# Mutating a minibinder against a Streptomyces Knr4/Smi1-like protein

The target is a Knr4/Smi1-like domain-containing protein from Streptomyces.

Target sequence: MWIDLVSSLSADVKFGGPGCEEEMRAAEAVLGHPLPAALKDFWRLADGAHDEDGFAVVCSVGEVMGRNLEFRSSAAFRDLYMPFDPLLLFGESAGGDLFACVVKPQRPDVFVWDHENDSRRWAANDLEDYLRRRLGDDPEWYARW

Starting minibinder: RRLFLVQLDSGLLVFVDVDENEATPVDPDDDAEVSVVIEETDYAYNFTITDDDGISHIRVPKRPHHR

The two are predicted to dock like this:
Amino acid sequence: MWIDLVSSLSADVKFGGPGCEEEMRAAEAVLGHPLPAALKDFWRLADGAHDEDGFAVVCSVGEVMGRNLEFRSSAAFRDLYMPFDPLLLFGESAGGDLFACVVKPQRPDVFVWDHENDSRRWAANDLEDYLRRRLGDDPEWYARW
Amino acid sequence: RRLFLVQLDSGLLVFVDVDENEATPVDPDDDAEVSVVIEETDYAYNFTITDDDGISHIRVPKRPHHR
Repeated sequence: MWIDLVSSLSADVKFGGPGCEEEMRAAEAVLGHPLPAALKDFWRLADGAHDEDGFAVVCSVGEVMGRNLEFRSSAAFRDLYMPFDPLLLFGESAGGDLFACVVKPQRPDVFVWDHENDSRRWAANDLEDYLRRRLGDDPEWYARW
Repeated sequence: RRLFLVQLDSGLLVFVDVDENEATPVDPDDDAEVSVVIEETDYAYNFTITDDDGISHIRVPKRPHHR
């Protein structure tokens, strides 16, 4: 399902191999909360998906764990940004912004973290909507308005 | 949608909906009383958000407008 959707949107996306439940459970233990169900369904089919330029359309489980630990625990970020604990960063724009789900409480919608101003703005209704926009004709849709 | 997620000085997570001129707790079961004053200029949104613990001031610069 997810692989067919992404492939229909772009021929150039590179997929990871099917993810493993133990790796997802380990990430949940390290991060201290459940991973979003839609992302786990994606990772069961493909452990990440990267566009032709190497930006993560969906990060691998390992990339999610590493990035979110860094963003949540970095002393340098604490002085610059609001806490990242409410967000699970899972995707990348070409412009340096990051896509996230809210995890306190879990929600299906997608937000974008603006690296220039630290805003956390609604970007998409759910993972499918995000994929259609991110791999569509205007992949910076979130930056307008 | 012009919907923003912010964390107040109290630690409370809030959505600020610019179109509805409203701030609400992110957790739908949280009954905290929250109010917002939204000032929108050509260059930024300025949110002044009041909860039981005080007032939080948040500025969100706008990106340049494209057609």

Every structure and effect on binding described here is computed, not measured.

## Candidate 1: R2Q and L5F

Binder loop residue Arg2 grazes target Arg121, while Leu5, in the first strand, shares a backbone hydrogen bond with target Arg120. The pair R2Q and L5F is predicted to be neutral, so the starting design remains the parent sequence. Gln2 meets target Trp145, and Phe5 keeps the bond while settling among target Pro86, Leu87, Val102 and Phe111. These added contacts bring no evident gain.

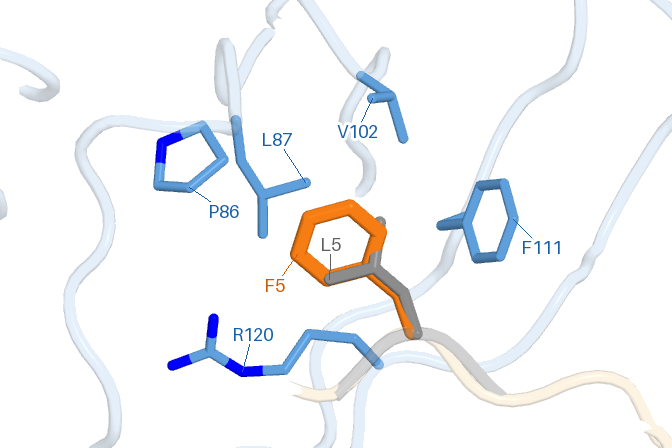
L5F beside target Pro86, Leu87, Val102 and Phe111, with the old side chain gray, the new one orange and target residues blue. Only one of the repeated predictions is pictured each time, with dashes for its possible hydrogen bonds; the text goes by what most predictions agree on, which may be fewer bonds.

## Candidate 2: L13Y and F15H

In the binder's second strand, Leu13 rests on target Pro86, and Phe15 on target Arg107 and Phe111. With L13Y and F15H, predicted affinity decreases. Tyr13 adds a hydrogen bond to target Asp85, and His15 keeps the old neighbors. Greater polarity may suit this largely hydrophobic surface poorly, though either mutation could be responsible.

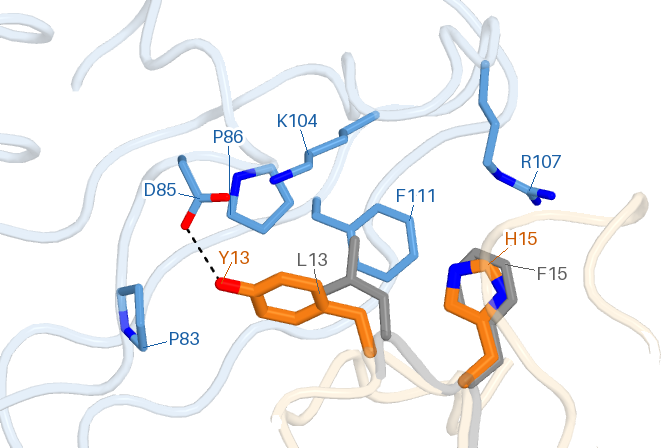
L13Y and F15H with target Asp85, Pro86, Arg107 and Phe111.

## Candidate 3: L3I and F15Y

Binder Leu3 lies against target Trp122 and pairs with its backbone; Phe15 contacts target Arg107 and Phe111. L3I with F15Y is predicted to be tolerated, and the parent sequence stays. Ile3 keeps the pairing and reaches Phe111, whereas Tyr15 loses Arg107. Small gains and losses in packing may cancel.

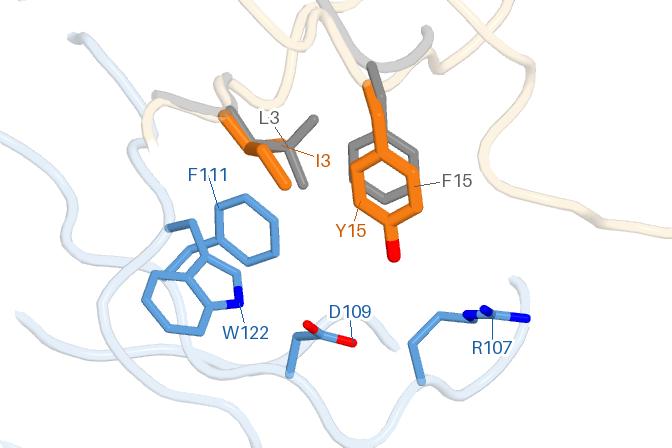
L3I and F15Y near target Arg107, Phe111 and Trp122.

## Candidate 4: I58V and H65R

Neither Ile58, in the binder's sixth strand, nor loop residue His65 touches the target consistently. I58V and H65R leave predicted affinity about level. The replacements also lack lasting contacts, which probably explains the indifference.

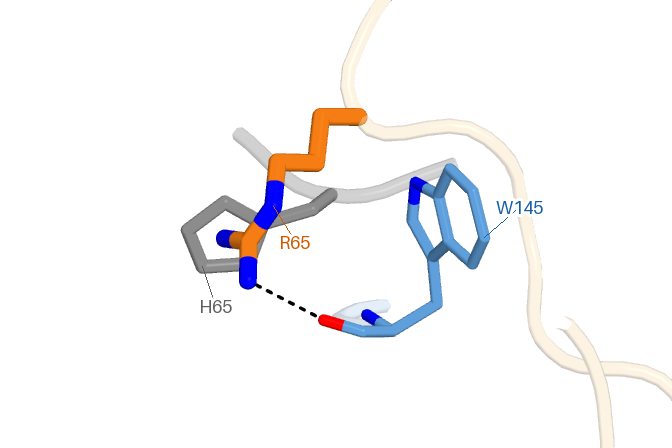
H65R shown with target Trp145.

## Candidate 5: R2Y and V26I

Binder Arg2 skims target Arg121, and loop residue Val26 just reaches target Val102, Lys104 and Pro105. The candidate with R2Y and V26I comes out even in the prediction. Tyr2 leans on target Trp145 and Ile26 on Pro105, contacts that may be too peripheral to matter.

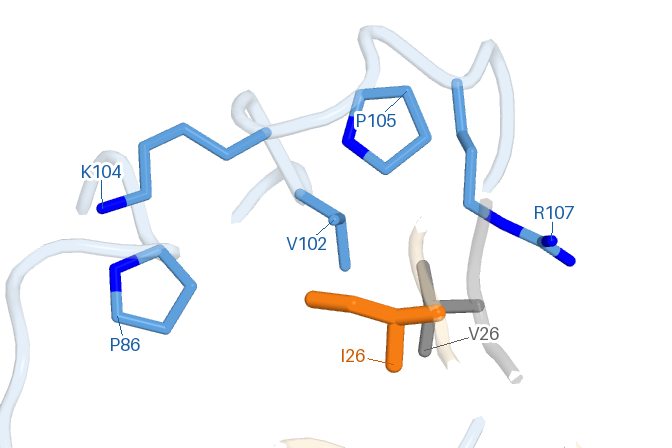
V26I beside target Val102, Lys104 and Pro105.

## Candidate 6: L3E and F4Y

In the binder's first strand, Leu3 covers target Trp122 and Phe4 touches target Ser119 and Arg121. Together, L3E and F4Y are predicted to be severely damaging. Glu3 retains the backbone bond but loses the packing against Trp122, while Tyr4 keeps its partners and adds target Trp145. A carboxylate in place of leucine beside an aromatic surface is the likelier cause, although it is not tested alone.

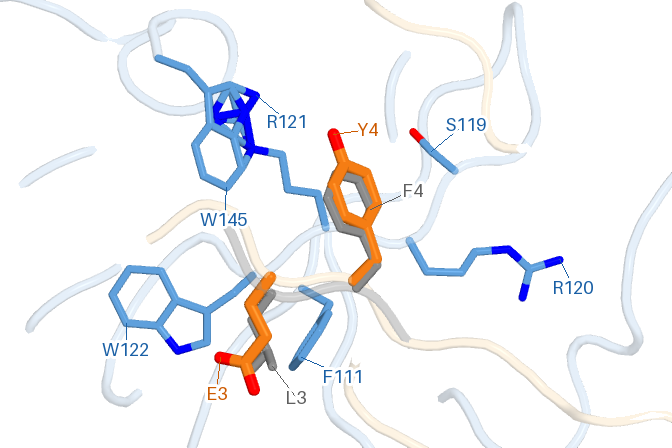
L3E and F4Y among target Ser119, Arg121, Trp122 and Trp145.

## Candidate 7: R1G and V6R

Binder Arg1 makes a backbone hydrogen bond to target Arg121 and lies along Trp122; binder Val6 brushes target Met82. R1G with V6R is predicted to weaken binding. Gly1 loses the bond and most of its contact, while Arg6 rests against Met82. The cost could come from a looser terminus or from removing a valine, which favors strand structure.

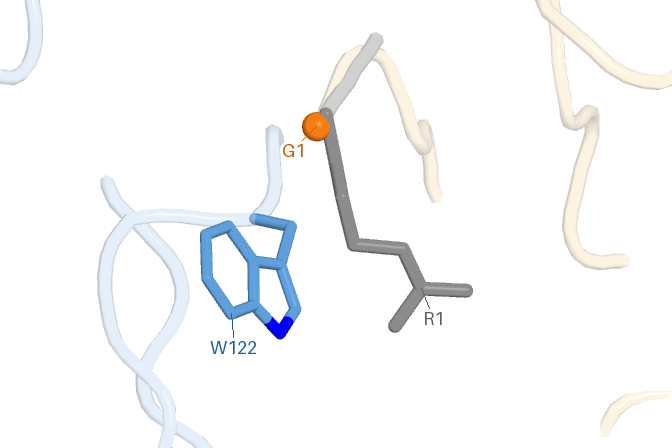
R1G next to target Trp122.

## Candidate 8: R1V and L3E

Binder Arg1 and Leu3 both sit against target Trp122. Changed by R1V and L3E, the design comes out behind in the prediction. Val1 still touches Trp122 but lacks the bond to target Arg121. Glu3 forms a salt bridge with target Arg107, yet also lies against Phe111 and near negatively charged Asp109. Repulsion and the cost of stripping water from a charge may outweigh the bridge, consistent with candidate 6.

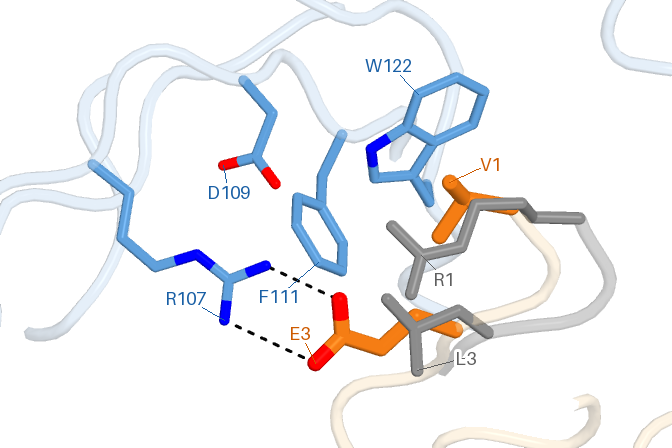
R1V and L3E with target Arg107, Asp109, Phe111 and Trp122.

## Candidate 9: L5I and L13W

Binder Leu5 pairs with the backbone of target Arg120, and Leu13 touches only target Pro86. The combination of L5I and L13W is predicted to be beneficial and becomes the parent sequence. Ile5 keeps the pairing and adds target Phe111, while Trp13 spreads across target Met82, Pro83 and Pro86. Proline rings and methionine are good partners for a broad indole ring, a plausible source of the gain, though Ile5 may contribute.

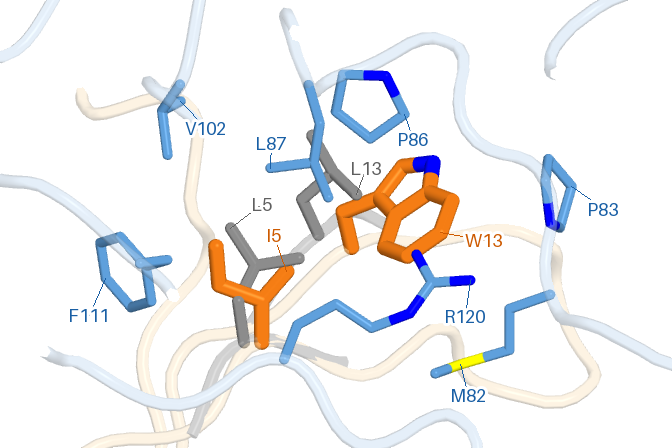
L5I and L13W with target Met82, Pro83, Pro86 and Phe111.

## Candidate 10: K62I and R63Q

In the new parent sequence, Lys62 contacts target Trp145. Binder Arg63 forms salt bridges with target Asp97 and Asp114 and a backbone hydrogen bond to Trp145. K62I plus R63Q is predicted to be neutral and is not retained. Ile62 has no stable contact, and Gln63 only grazes target Asp114 and Ala143. Salt bridges from this terminal loop may be worth little because water competes for the charges.

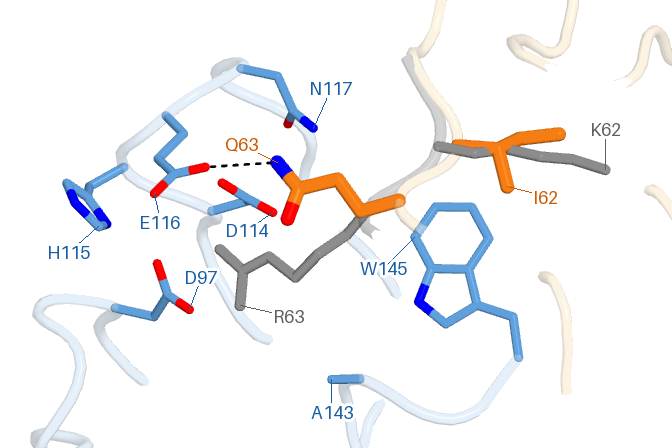
K62I and R63Q near target Asp97, Asp114, Ala143 and Trp145.

## Candidate 11: I5L and W13Q

Binder Ile5 touches target Phe111, and Trp13 spans target Met82, Pro83 and Pro86. Predicted affinity decreases with I5L and W13Q. Leu5 holds just its backbone bond, and Gln13 reaches only Pro86. Losing the indole's hydrophobic cover is a likely reason, but this candidate cannot separate it from the reversion at position 5.

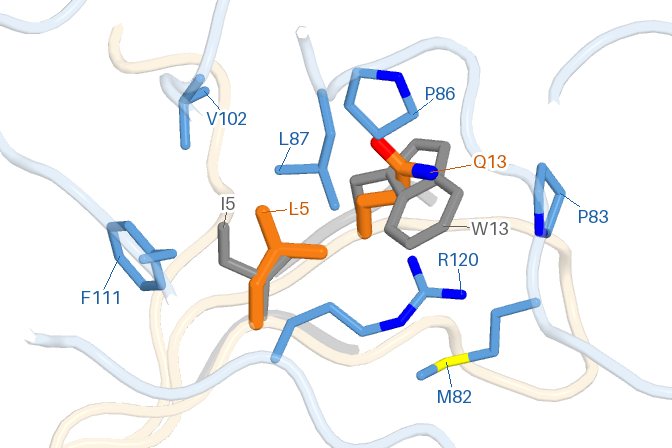
I5L and W13Q beside target Met82, Pro83, Pro86 and Phe111.

## Candidate 12: F4L and R63Q

Binder Phe4 lies on target Ser119 and Arg121, while Arg63 pairs with target Asp97 and Asp114. F4L and R63Q are predicted to be tolerated, without displacing the parent sequence. Leu4 trades Ser119 for target Trp145, and Gln63 makes no persistent contact. Again the salt bridges appear dispensable.

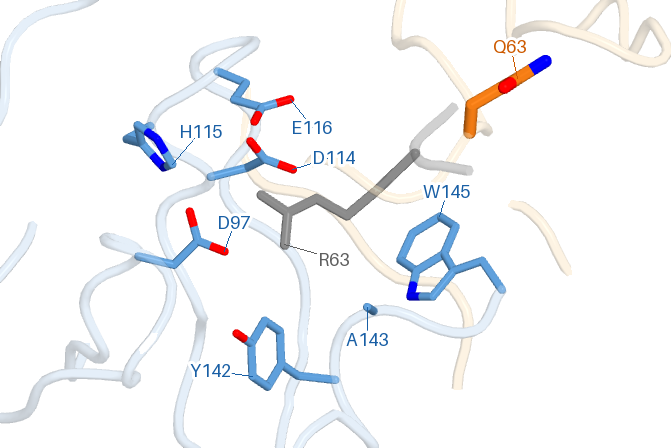
R63Q with target Asp97, Asp114 and Trp145.

## Candidate 13: I5L and V26K

Binder Ile5 contacts target Phe111, and Val26 sits at the fringe of target Val102, Lys104 and Pro105. I5L with V26K is predicted to strengthen binding, and both join Trp13 in the parent sequence. Leu5 now touches target Pro86. Lys26 lies along Pro86 and Val102 and hydrogen-bonds to the backbone of target Val103 and Lys104. Its long hydrocarbon stem and amine tip probably engage surface beyond valine's reach, though the mutation is not isolated.

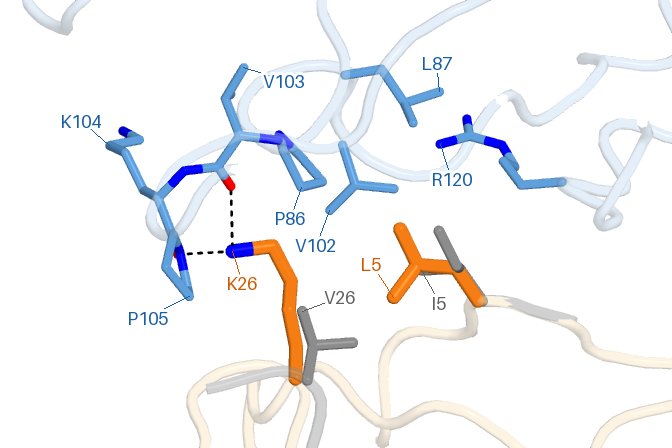
I5L and V26K among target Pro86, Val102, Val103 and Lys104.

## Candidate 14: K26L and Y45F

Binder Lys26 bonds to target Val103 and Lys104, while Tyr45, in the fifth strand, scarcely meets target Trp145. After K26L and Y45F, predicted affinity is about unchanged, and the parent sequence stands. Leu26 shifts to target Pro105 without the hydrogen bonds, and Phe45 settles against Trp145. Either those bonds are not essential or new packing compensates for them.

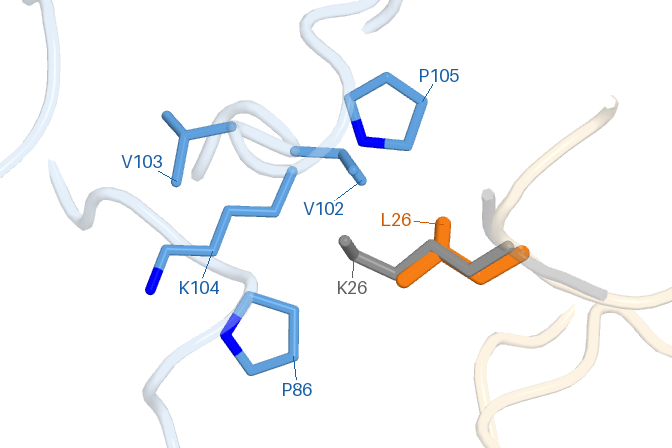
K26L beside target Val102, Val103, Lys104 and Pro105.

## Candidate 15: R1E and F4L

Binder Arg1 contacts target Arg121 and Trp122, close to the like charge of Arg107; binder Phe4 rests on Arg121. R1E with F4L comes out level in the prediction. Glu1 keeps Trp122 but loses the backbone bond to Arg121, and Leu4 adds target Trp145. Relief of charge repulsion may offset the lost bond.

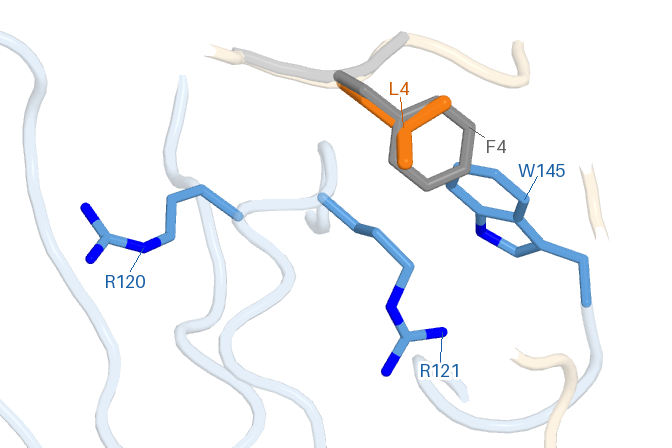
F4L near target Arg120, Arg121 and Trp145.

## Candidate 16: F15M and P28Y

Binder Phe15 nestles among target Val102, Arg107 and Phe111, and loop residue Pro28 meets target Pro105. The effect of F15M and P28Y is predicted to be neutral. Both replacements keep the same partners, suggesting that position 15 needs hydrophobic bulk more than an aromatic ring.

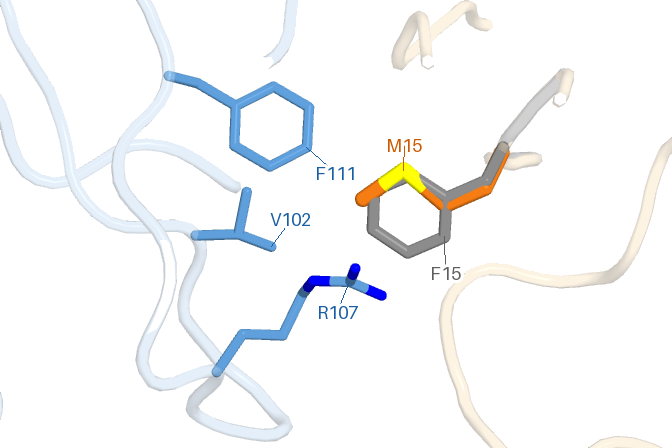
F15M with target Val102, Arg107 and Phe111.

## Candidate 17: F15A and P61G

Binder Phe15 covers target Val102, Arg107 and Phe111. Pro61, in the binder's sixth strand, touches target Asn117 and makes a backbone hydrogen bond to it. F15A with P61G is predicted to be strongly deleterious. The complex cannot be modelled reliably, so no new contacts can be assigned. Alanine may leave a cavity and glycine may loosen the strand, but their shares are unknown.

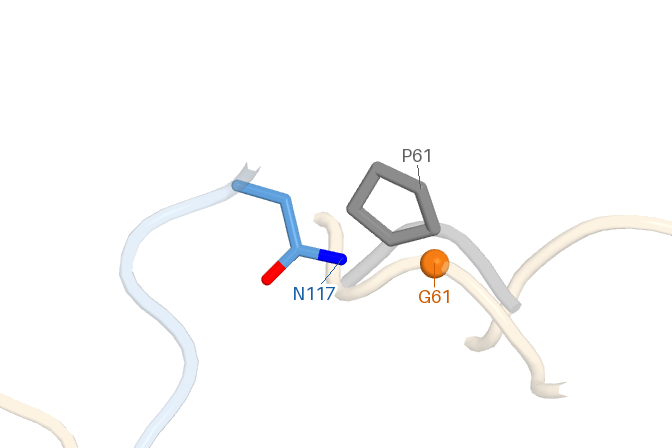
P61G near target Asn117, with the variant laid onto the earlier design's pose.

## Candidate 18: L5Y and R63H

Binder Leu5 touches target Pro86 and pairs with Arg120, while binder Arg63 bridges target Asp97 and Asp114. With L5Y and R63H, the candidate comes out far behind in the prediction. Tyr5 lodges among target Pro86, Leu87, Val102 and Phe111, and His63 hydrogen-bonds to Asp114. Binder Lys26 loses target Val102, and binder Pro28 loses target Pro105. Since Phe5 and Gln63 are tolerated in earlier parent sequences, a buried hydroxyl or crowding of the Lys26 loop is plausible, though His63 may share the blame.

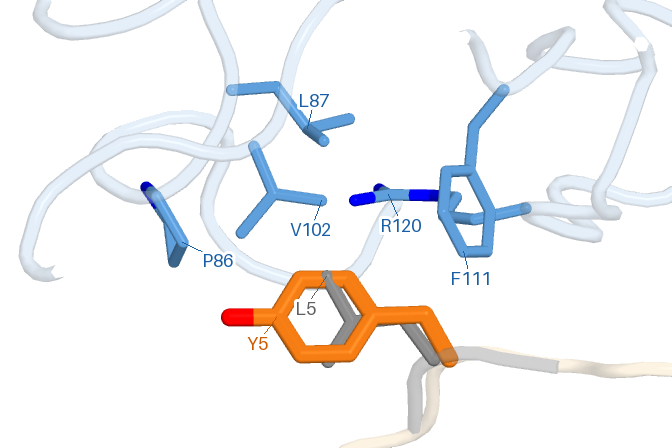
L5Y among target Pro86, Leu87, Val102 and Phe111.

## The final design and what the predictions favor

Candidate 13 is the best overall, with predicted binding far stronger than at the start. It differs by L13W and V26K, position 5 having returned to leucine.

Final sequence: RRLFLVQLDSGLWVFVDVDENEATPKDPDDDAEVSVVIEETDYAYNFTITDDDGISHIRVPKRPHHR

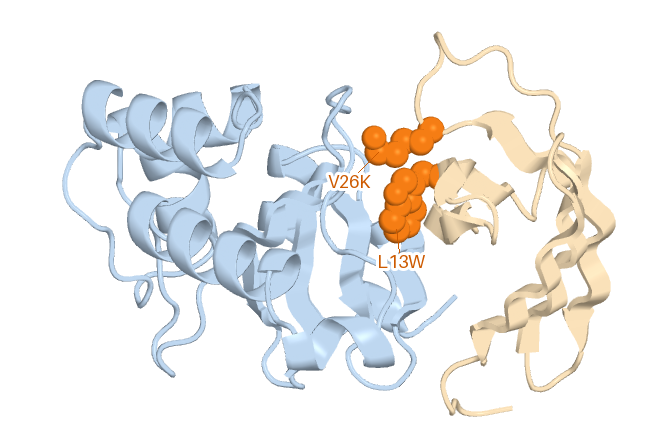
The final complex, with the target pale blue, the binder pale orange and the side chains changed by L13W and V26K as orange spheres.

The predictions favor a binder strand whose positions 3 and 5 pair with the backbone of target Trp122 and Arg120, with leucine or isoleucine at each. Beside it, they favor tryptophan at 13 over target Met82, Pro83 and Pro86, and a bulky hydrophobic residue at 15 against target Val102, Arg107 and Phe111. Lysine at 26 suits the target backbone at Val103 and Lys104, although leucine does about as well alongside Y45F.

Binder positions 2, 4 and 28 accept substitutions, and the Arg63 salt bridges appear optional. The changes to avoid, each seen only in paired mutations, are glutamate at 3, tyrosine at 5 with histidine at 63, glutamine at 13, histidine or alanine at 15, glycine at 61, and glycine at 1 with arginine at 6.